# Mutations in a minibinder against a Ferrovum acetyltransferase

## The starting design

The starting design is a 64-residue minibinder with two helices and an acidic tail, directed at an aminoalkylphosphonic acid N-acetyltransferase from an unclassified Ferrovum. All structures and mutational effects described here come from computed models and their interface scores, not from experiment.

Target sequence: MDMIAITGADRSIIREDLLTLAESLHRTLRPNIPSPYSESMREVFQTGAEMAVAMEDNVLCGLVVFRITTNTMVGRKIYSEDLVADPKAPVKGVGHLMMDYLKEVGRQRGCVSIELESGTQREQAHRFYFKEGFVIKAFGFKQSLKD

Starting binder sequence: MSDDEINDALLAELHEAMKKIQDAGKNGSLSPKEILKLMRKVIRLSRILSARMKGDDDDDDAAQ

The predicted pose of the binder on its target:
């Protein structure tokens, strides 16, 4: 099982075939991504996000969308925006593989931390993050700006 | 009681606290002091769960 980058150094899409393949799995986590999917993702990548997929024998097993940022609270960090494994994948350990990938990318690029947000309703995901060694450090506060 | 059963109980307690905080934000039903206690509980439970579960192998590794 291998991690394959969809985005290049300039955040261009270097594997459009895999991006197209990823849509159905991605929408299980994010159903409301505007159509067409590739244009929406291109916009996301233009803001600095990167994407990779987990593949086993030409079967899509999982995907991650992430970005590396620097802020005044922690310094340089890697932030996981989306992480989803296909429960129908022919292998186990997809989530752990993707998490190890993100940690390795972060280390190679000088990040001091890996961070994420998980919705309060995603109880199985919370179990997974605790197994991966995460703790809850802060609370997010949200207010809609739409009428 | 098995480790899995203990972890499941701690997770349930964590999620109940999260739900109470979220519900209070919608209807203002809890005092600031009560909300603070729940937030501290969430943080404390997360540290306990992480320490207990870190490195566990589990077939349920989907991150949804």
């Amino acid at each position: 099982m291998d991690m394959i980058a969809i985005t290049g150094a300039d955040r261009s899409i270097i594997r459009e075939d895999l991006l197209t393949l990823a849509e159905s799995l991605h929408r299980t986590l994010r159903p409301n991504i505007p159509s067409p999917y590739s244009e929406s993702m291109r916009e996301v990548f233009q803001t600095g996000a990167e994407m990779a997929v987990a593949m086993e024998d030409n079967v899509l097993c999982g995907l991650v969308v992430f970005r590396i940022t620097t802020n005044t609270m922690v310094g340089r960090k890697i932030y996981s925006e989306d992480l989803v494994a296909d429960p129908k994948a022919p292998v186990k350990g997809v989530g752990h593989l993707m998490m190890d990938y993100l940690k390795e990318v972060g280390r190679q690029r000088g990040c001091v931390s890996i961070e994420l947000e998980s919705g309060t309703q995603r109880e199985q995901a919370h179990r997974f993050y605790f197994k991966e060694g995460f703790v809850i450090k802060a609370f997010g506060f949200k207010q809609s700006l739409k009428d | 009681m098995s480790d899995d059963e203990i972890n499941d109980a701690l997770l349930a307690e964590l999620h109940e606290a999260m739900k109470k905080i979220q519900d209070a934000g919608k209807n203002g039903s809890l005092s600031p002091k009560e909300i603070l206690k729940l937030m501290r509980k969430v943080i404390r439970l997360s540290r306990i769960l992480s320490a207990r579960m870190k490195g566990d192998d589990d077939d349920d590794d989907a991150a949804q």

Binder residues Leu11, Leu14, Leu49 and Met53 surround target Phe130, while Asp8 forms a salt bridge with target Arg127. The second helix follows the target's 133–139 segment, where binder Ser46 and Ser50 hydrogen-bond to the backbone and Met39, Val42 and Ile43 cover Phe139.

Each round mutates the parent sequence, the best design so far, and is compared with it. Mutations are always in the binder, and residues numbered above 64 belong to the target.

## Round 1: Asp4Glu, Arg47Glu, Ala63Ile, Gln64Leu

This variant ranks higher and becomes the parent sequence. In the tail, Leu64 makes a backbone hydrogen bond to Arg122, which Gln64 only grazed. Ile63, like the alanine, lightly touches Leu83, Ala125 and Tyr129. On the helices, position 4 stays out of contact and position 47 still brushes Val135. A better-seated tail may explain the gain, but no mutation is tested alone.

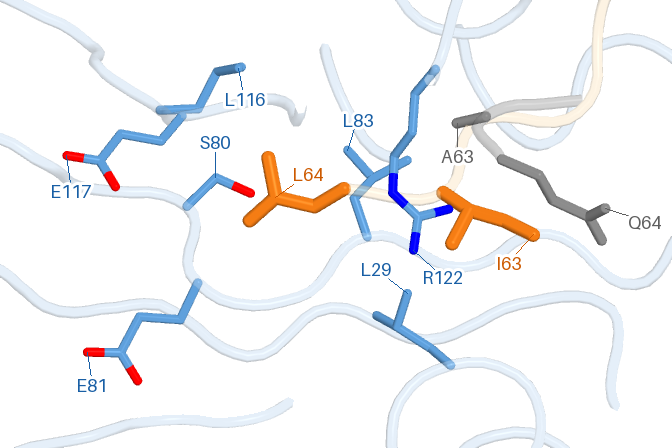
Gln64Leu and Ala63Ile near target Leu29, Leu83 and Arg122, with the old binder overlaid on the new pose (old side chains gray, new orange, target residues blue). These views use one predicted model apiece and draw its polar contacts as dashes; the discussion ignores those that don't recur across predictions.

## Round 2: Gln22Met, Glu47Tyr, Met53Phe, Asp59Asn

Predicted binding is much weaker, and the parent sequence stands. Met22 keeps glutamine's packing on Thr120 without its hydrogen bond, and Asn59 remains peripheral. Tyr47 packs on Val135 and hydrogen-bonds to Lys137, while Phe53 adds Arg127 to methionine's partners, Phe130 and Lys131. Despite these additions, Lys54 leaves Gly133 and Gly55 loses its backbone hydrogen bond with Lys131. A rigid ring ending the second helix may displace the following loop.

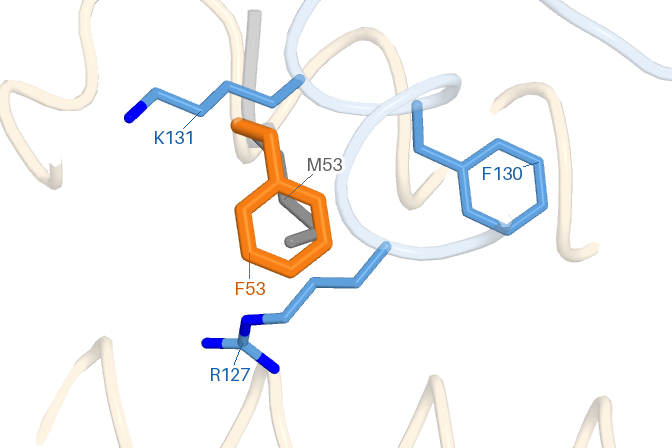
Met53Phe beside target Arg127, Phe130 and Lys131.

## Round 3: Lys54Arg, Asp58Ser, Ile63Tyr

The rank is essentially unchanged, so these loop mutations are not kept. Arg54 adds a hydrogen bond to the Gly133 backbone, Ser58 trades packing on Lys131 for a hydrogen bond, and Tyr63 lies against Gln124, Ala125 and Phe128. Exposed hydrogen bonds compete with water, which may limit their value.

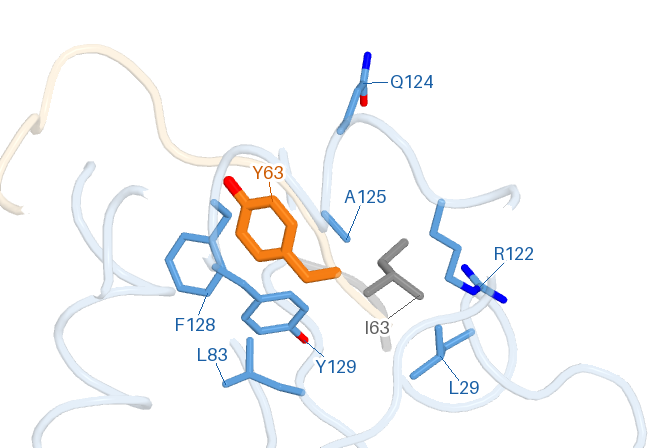
Ile63Tyr among target Gln124, Ala125 and Phe128.

## Round 4: Leu14Tyr, His15Phe, Asp56Leu

The design is superior by the score, and all three mutations carry forward. On the first helix, Leu14 touched only Phe130, whereas Tyr14 also reaches Ile136 and both packs against and hydrogen-bonds to His126. Phe15 gives up histidine's hydrogen bond to His126 but lies against that residue and Glu123. Leu56 rests on Lys131 as the aspartate did. Fuller aromatic coverage of His126 is a plausible source of the gain.

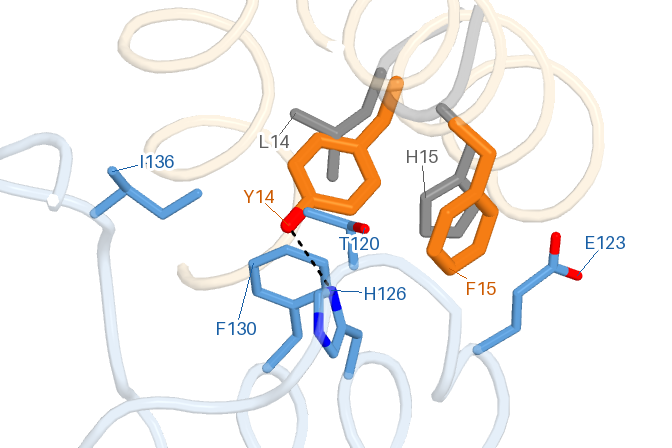
Leu14Tyr and His15Phe around target Glu123, His126, Phe130 and Ile136.

## Round 5: Met18Leu, Gln22Ile, Ala24Gly, Leu30Val

Predicted binding is stronger, making this the new parent sequence. On the first helix, Ile22 replaces a hydrogen bond to Thr120 with nonpolar packing, which suits threonine's methyl group. Leu18 only skims Thr120 and His126, where methionine packed on Thr120. Positions 24 and 30 make no lasting contact before or after. The contacts do not clearly explain the improvement.

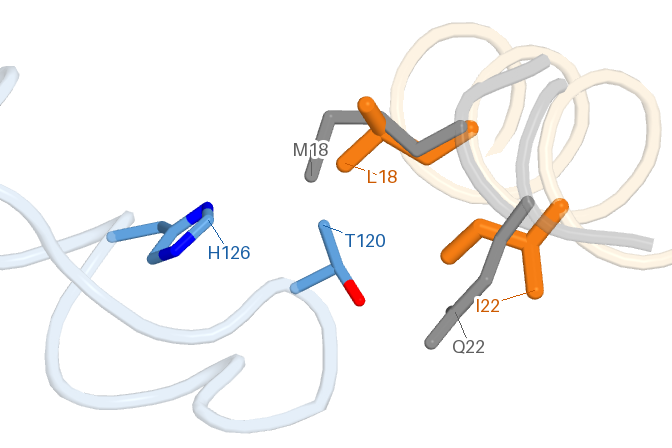
Gln22Ile and Met18Leu near target Thr120 and His126.

## Round 6: Asp3Glu, Lys33Glu, Asp61Glu

The score shows no real difference, and the parent sequence is retained. Helical positions 3 and 33 remain clear of the target. The longer Glu61 settles against Gln124, which aspartate only brushed, without evident benefit.

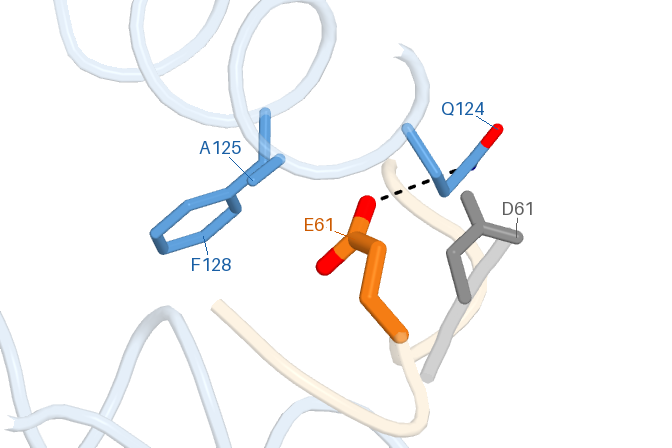
Asp61Glu beside target Gln124, Ala125 and Phe128.

## Round 7: Leu11Glu, Ile22Leu, Ile43Lys, Glu47Leu

This combination ranks far lower and is discarded. Glu11 forms a salt bridge with Arg127 but abandons leucine's contact with Phe130, and Asp8 loses its own bridge. Leu22, Lys43 and Leu47 keep their respective partners, Thr120, Phe139 and Val135. The likely cost is placing charges at positions 11 and 43, where nonpolar side chains covered aromatic rings.

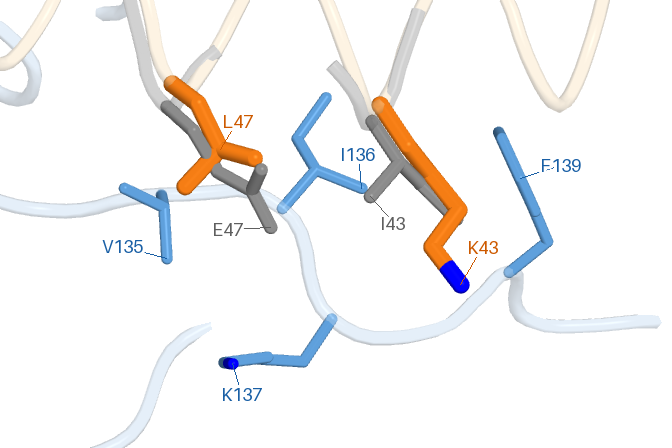
Ile43Lys and Glu47Leu along target Val135, Ile136, Lys137 and Phe139.

## Round 8: Asn27Asp, Ile43Leu, Asp61Glu

Predicted binding is about the same, leaving the parent sequence in place. Leu43 preserves the Phe139 contact and adds Ile136, although Ser46 slips off Val135. Position 27 remains away from the target, and Glu61 holds no contact here. Position 43 appears to accept either aliphatic isomer.

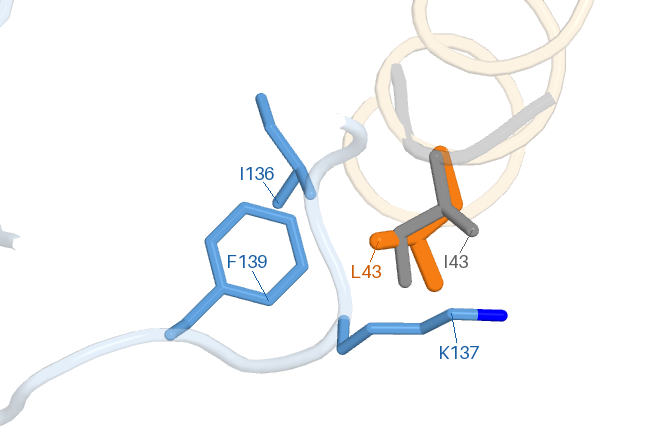
Ile43Leu beside target Ile136 and Phe139.

## Round 9: Ile43Thr, Leu49Ile, Leu56Phe, Leu64Lys

The variant is inferior by the score and is dropped. Thr43 touches Ile136 as well as Phe139, Ile49 stays on Phe130, and position 56 still grazes Lys131. Lys64 packs on target Leu29 in place of leucine's scattered light contacts, and Glu47 gains a salt bridge with Lys137. However, Tyr14 loses its packing on His126 and Met53 leaves Phe130. Beta-branching at position 49 may unsettle this central cluster.

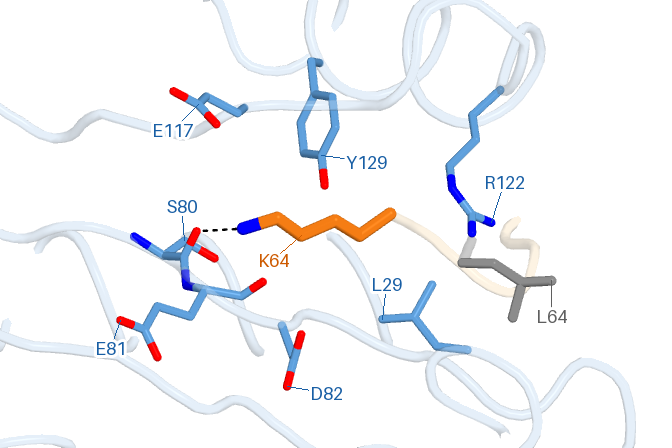
Leu64Lys near target Leu29, Glu81 and Arg122.

## Round 10: Leu18Met, Leu49Ile, Met53Tyr, Asp58Gln

The design falls far below the parent sequence in rank and is set aside. Met18 and Gln58 sit more firmly on Thr120 and Lys131, respectively, and Ile49 and Tyr53 keep their predecessors' partners. Yet two earlier patterns recur. With Ile49, Tyr14 again loses its packing on His126, and with a ring at position 53, Lys54 and Gly55 again let go. This supports both earlier inferences without separating their costs.

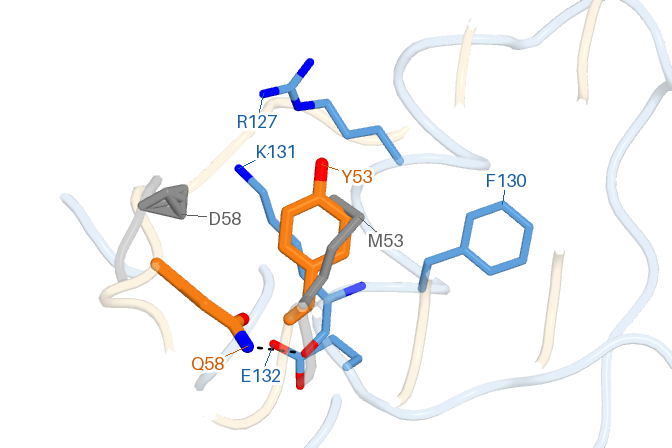
Met53Tyr and Asp58Gln near target Arg127, Phe130 and Lys131.

## Round 11: Asp8Tyr, Leu11Ala, Ile43Leu, Ser46Phe

Much weaker binding is predicted, so the parent sequence remains. Tyr8 forfeits the Arg127 salt bridge, and the short Ala11 scarcely reaches Arg127 or Phe130. Phe46 extends to Tyr129 and Phe134 but cannot make serine's hydrogen bond to the Ile136 backbone. Nearby, Glu47 leaves Val135, while Ala62 in the tail gains Gln124. Leu43 again adds Ile136 and was tolerated earlier, which points to the other mutations.

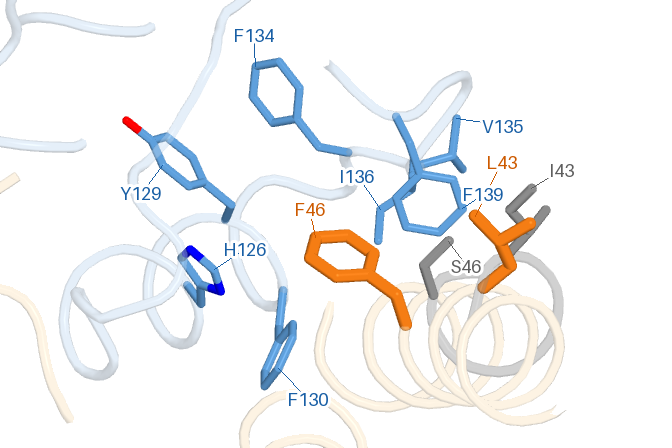
Ser46Phe and Ile43Leu against target Tyr129, Phe130, Phe134, Ile136 and Phe139.

## Round 12: Leu11Trp, Glu47Met, Leu56Met, Ala62Ser

By the score, this variant is markedly inferior and is not adopted. Trp11 retains Arg127 and Phe130, Met47 retains Val135, and Ser62 retains Pro87, while Met56 drifts from Lys131. Elsewhere, the Asp8 salt bridge disappears, as does the packing of Tyr14 on His126 and Ser46 on Val135. Tryptophan may be too bulky for a site that leucine fills.

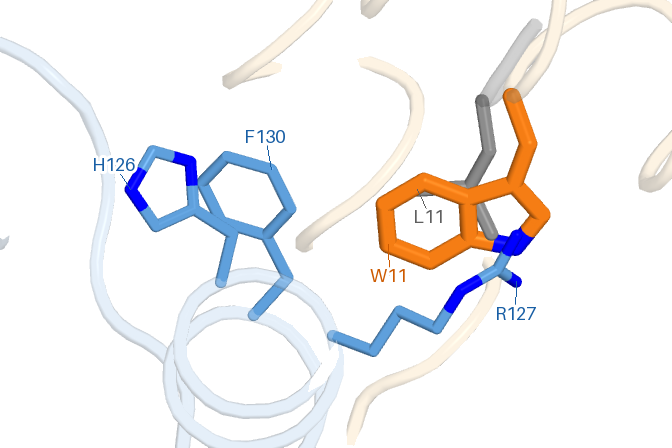
Leu11Trp beside target His126, Arg127 and Phe130.

## Round 13: Phe15Met, Met39Tyr, Leu49His, Leu64Lys

The rank drops sharply, and the parent sequence is kept. No reliable binding arrangement emerges, so new contacts cannot be assigned. The mutations alter the residues covering Glu123 and His126 (Phe15), Phe139 (Met39) and Phe130 (Leu49), as well as the tail's tip. Disturbing these patches together may be more than the interface tolerates.

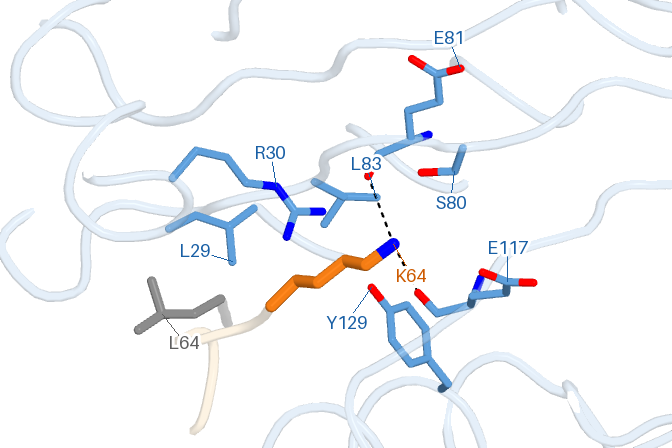
Leu64Lys with target Leu29, Glu81 and Leu83.

## Round 14: Asp8Asn, Phe15Met, Leu18Ile, Leu49Gln

This design ranks lower and is not carried forward. Neutral Asn8 loses the Arg127 salt bridge, and Met15 keeps Glu123 but loses His126. Ile18 packs more closely on Thr120. Polar Gln49 stays on Phe130, while Leu11 shifts from that ring toward Glu123. New contacts with Arg127 from Met53 and Asp58 apparently do not offset the thinner coverage of His126 and Phe130.

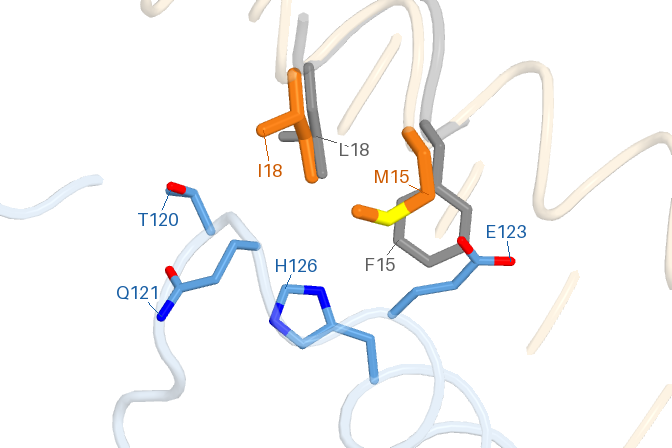
Phe15Met and Leu18Ile near target Thr120, Glu123 and His126.

## Round 15: Lys19Arg, Ile43Leu, Asp61Glu

The variant ranks level with the parent sequence, which stays. Position 19 remains out of contact, Glu61 loses aspartate's light touch on Gln124, and Leu43 again spans Ile136 and Phe139. Glu47 gains a salt bridge with Lys137 as Asp8 loses its bridge with Arg127, suggesting that the latter is not indispensable.

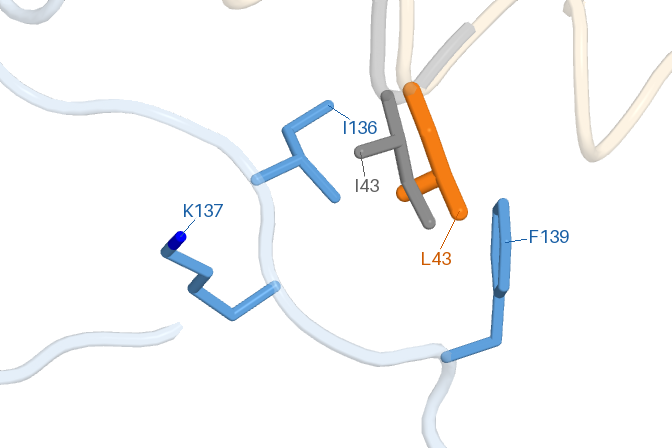
Ile43Leu with target Ile136, Lys137 and Phe139.

## Round 16: Ile43Thr, Gly55Ala, Ala62Val, Ile63Ser

Predicted binding is weaker, and the mutations are not kept. Thr43 touches Ile136 and Phe139, and Met53 gains Arg127, but the tail loses its footholds. Ala55 lacks glycine's backbone hydrogen bond with Lys131, perhaps because the turn needs glycine's flexibility. Val62 leaves Pro87, and the small, polar Ser63 gives up the parent's nonpolar packing on Leu83 and Phe128.

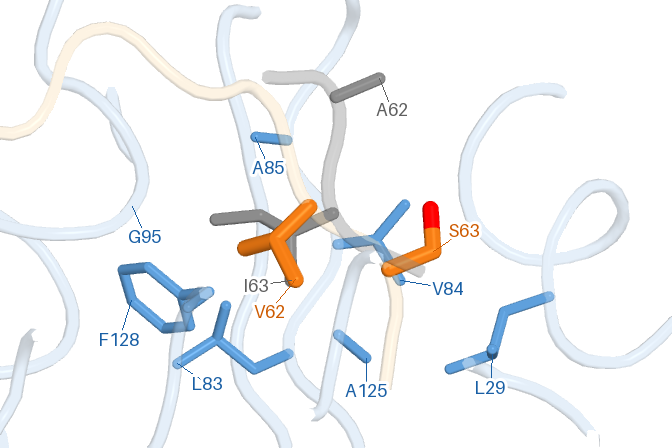
Ile63Ser and Ala62Val near target Leu83, Ala125 and Phe128.

## The final design

The best design comes from round 5 and combines the mutations of rounds 1, 4 and 5. It ranks far higher than the starting design, and its interface is predicted with confidence.

Final binder sequence: MSDEEINDALLAEYFEALKKIIDGGKNGSVSPKEILKLMRKVIRLSEILSARMKGLDDDDDAIL

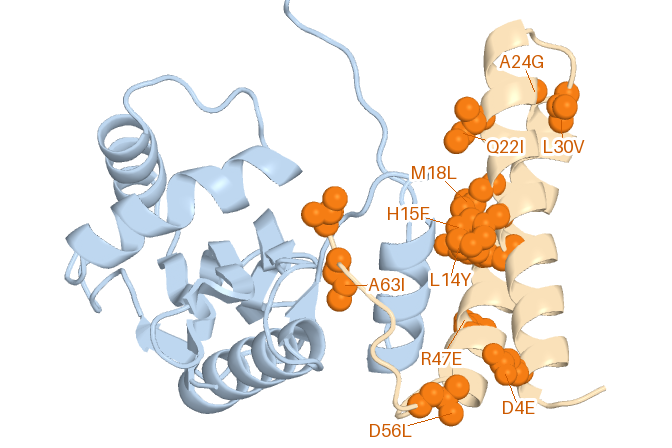
The final complex, with the target pale blue, the binder pale orange and side chains that differ from the start as orange spheres.

## What this target wants from a binder

Because mutations came in groups, preferences at single positions are inferences. The predictions favor a close-fitting, largely nonpolar cluster around target Phe130, built from binder Leu11, Leu49 and flexible Met53. They also favor aromatic Tyr14 and Phe15 over target His126, and Ile22 against Thr120. Asp8 offers an acidic partner for Arg127.

Along the second helix, the favored design has small hydroxyl side chains at 46 and 50 to bond with the target backbone. Met39, Val42 and either isoleucine or leucine at 43 cover Phe139. In the tail, Gly55 bonds to the Lys131 backbone, Ala62 rests on Pro87, and nonpolar Ile63 meets Leu83 and Phe128.

The predictions argue against charged, tiny or bulky residues at 11, polar or beta-branched residues at 49, rings at 46 or 53, and lysine or threonine at 43. Extra peripheral contacts bring little predicted benefit, especially when the packing around Phe130 and His126 is disturbed.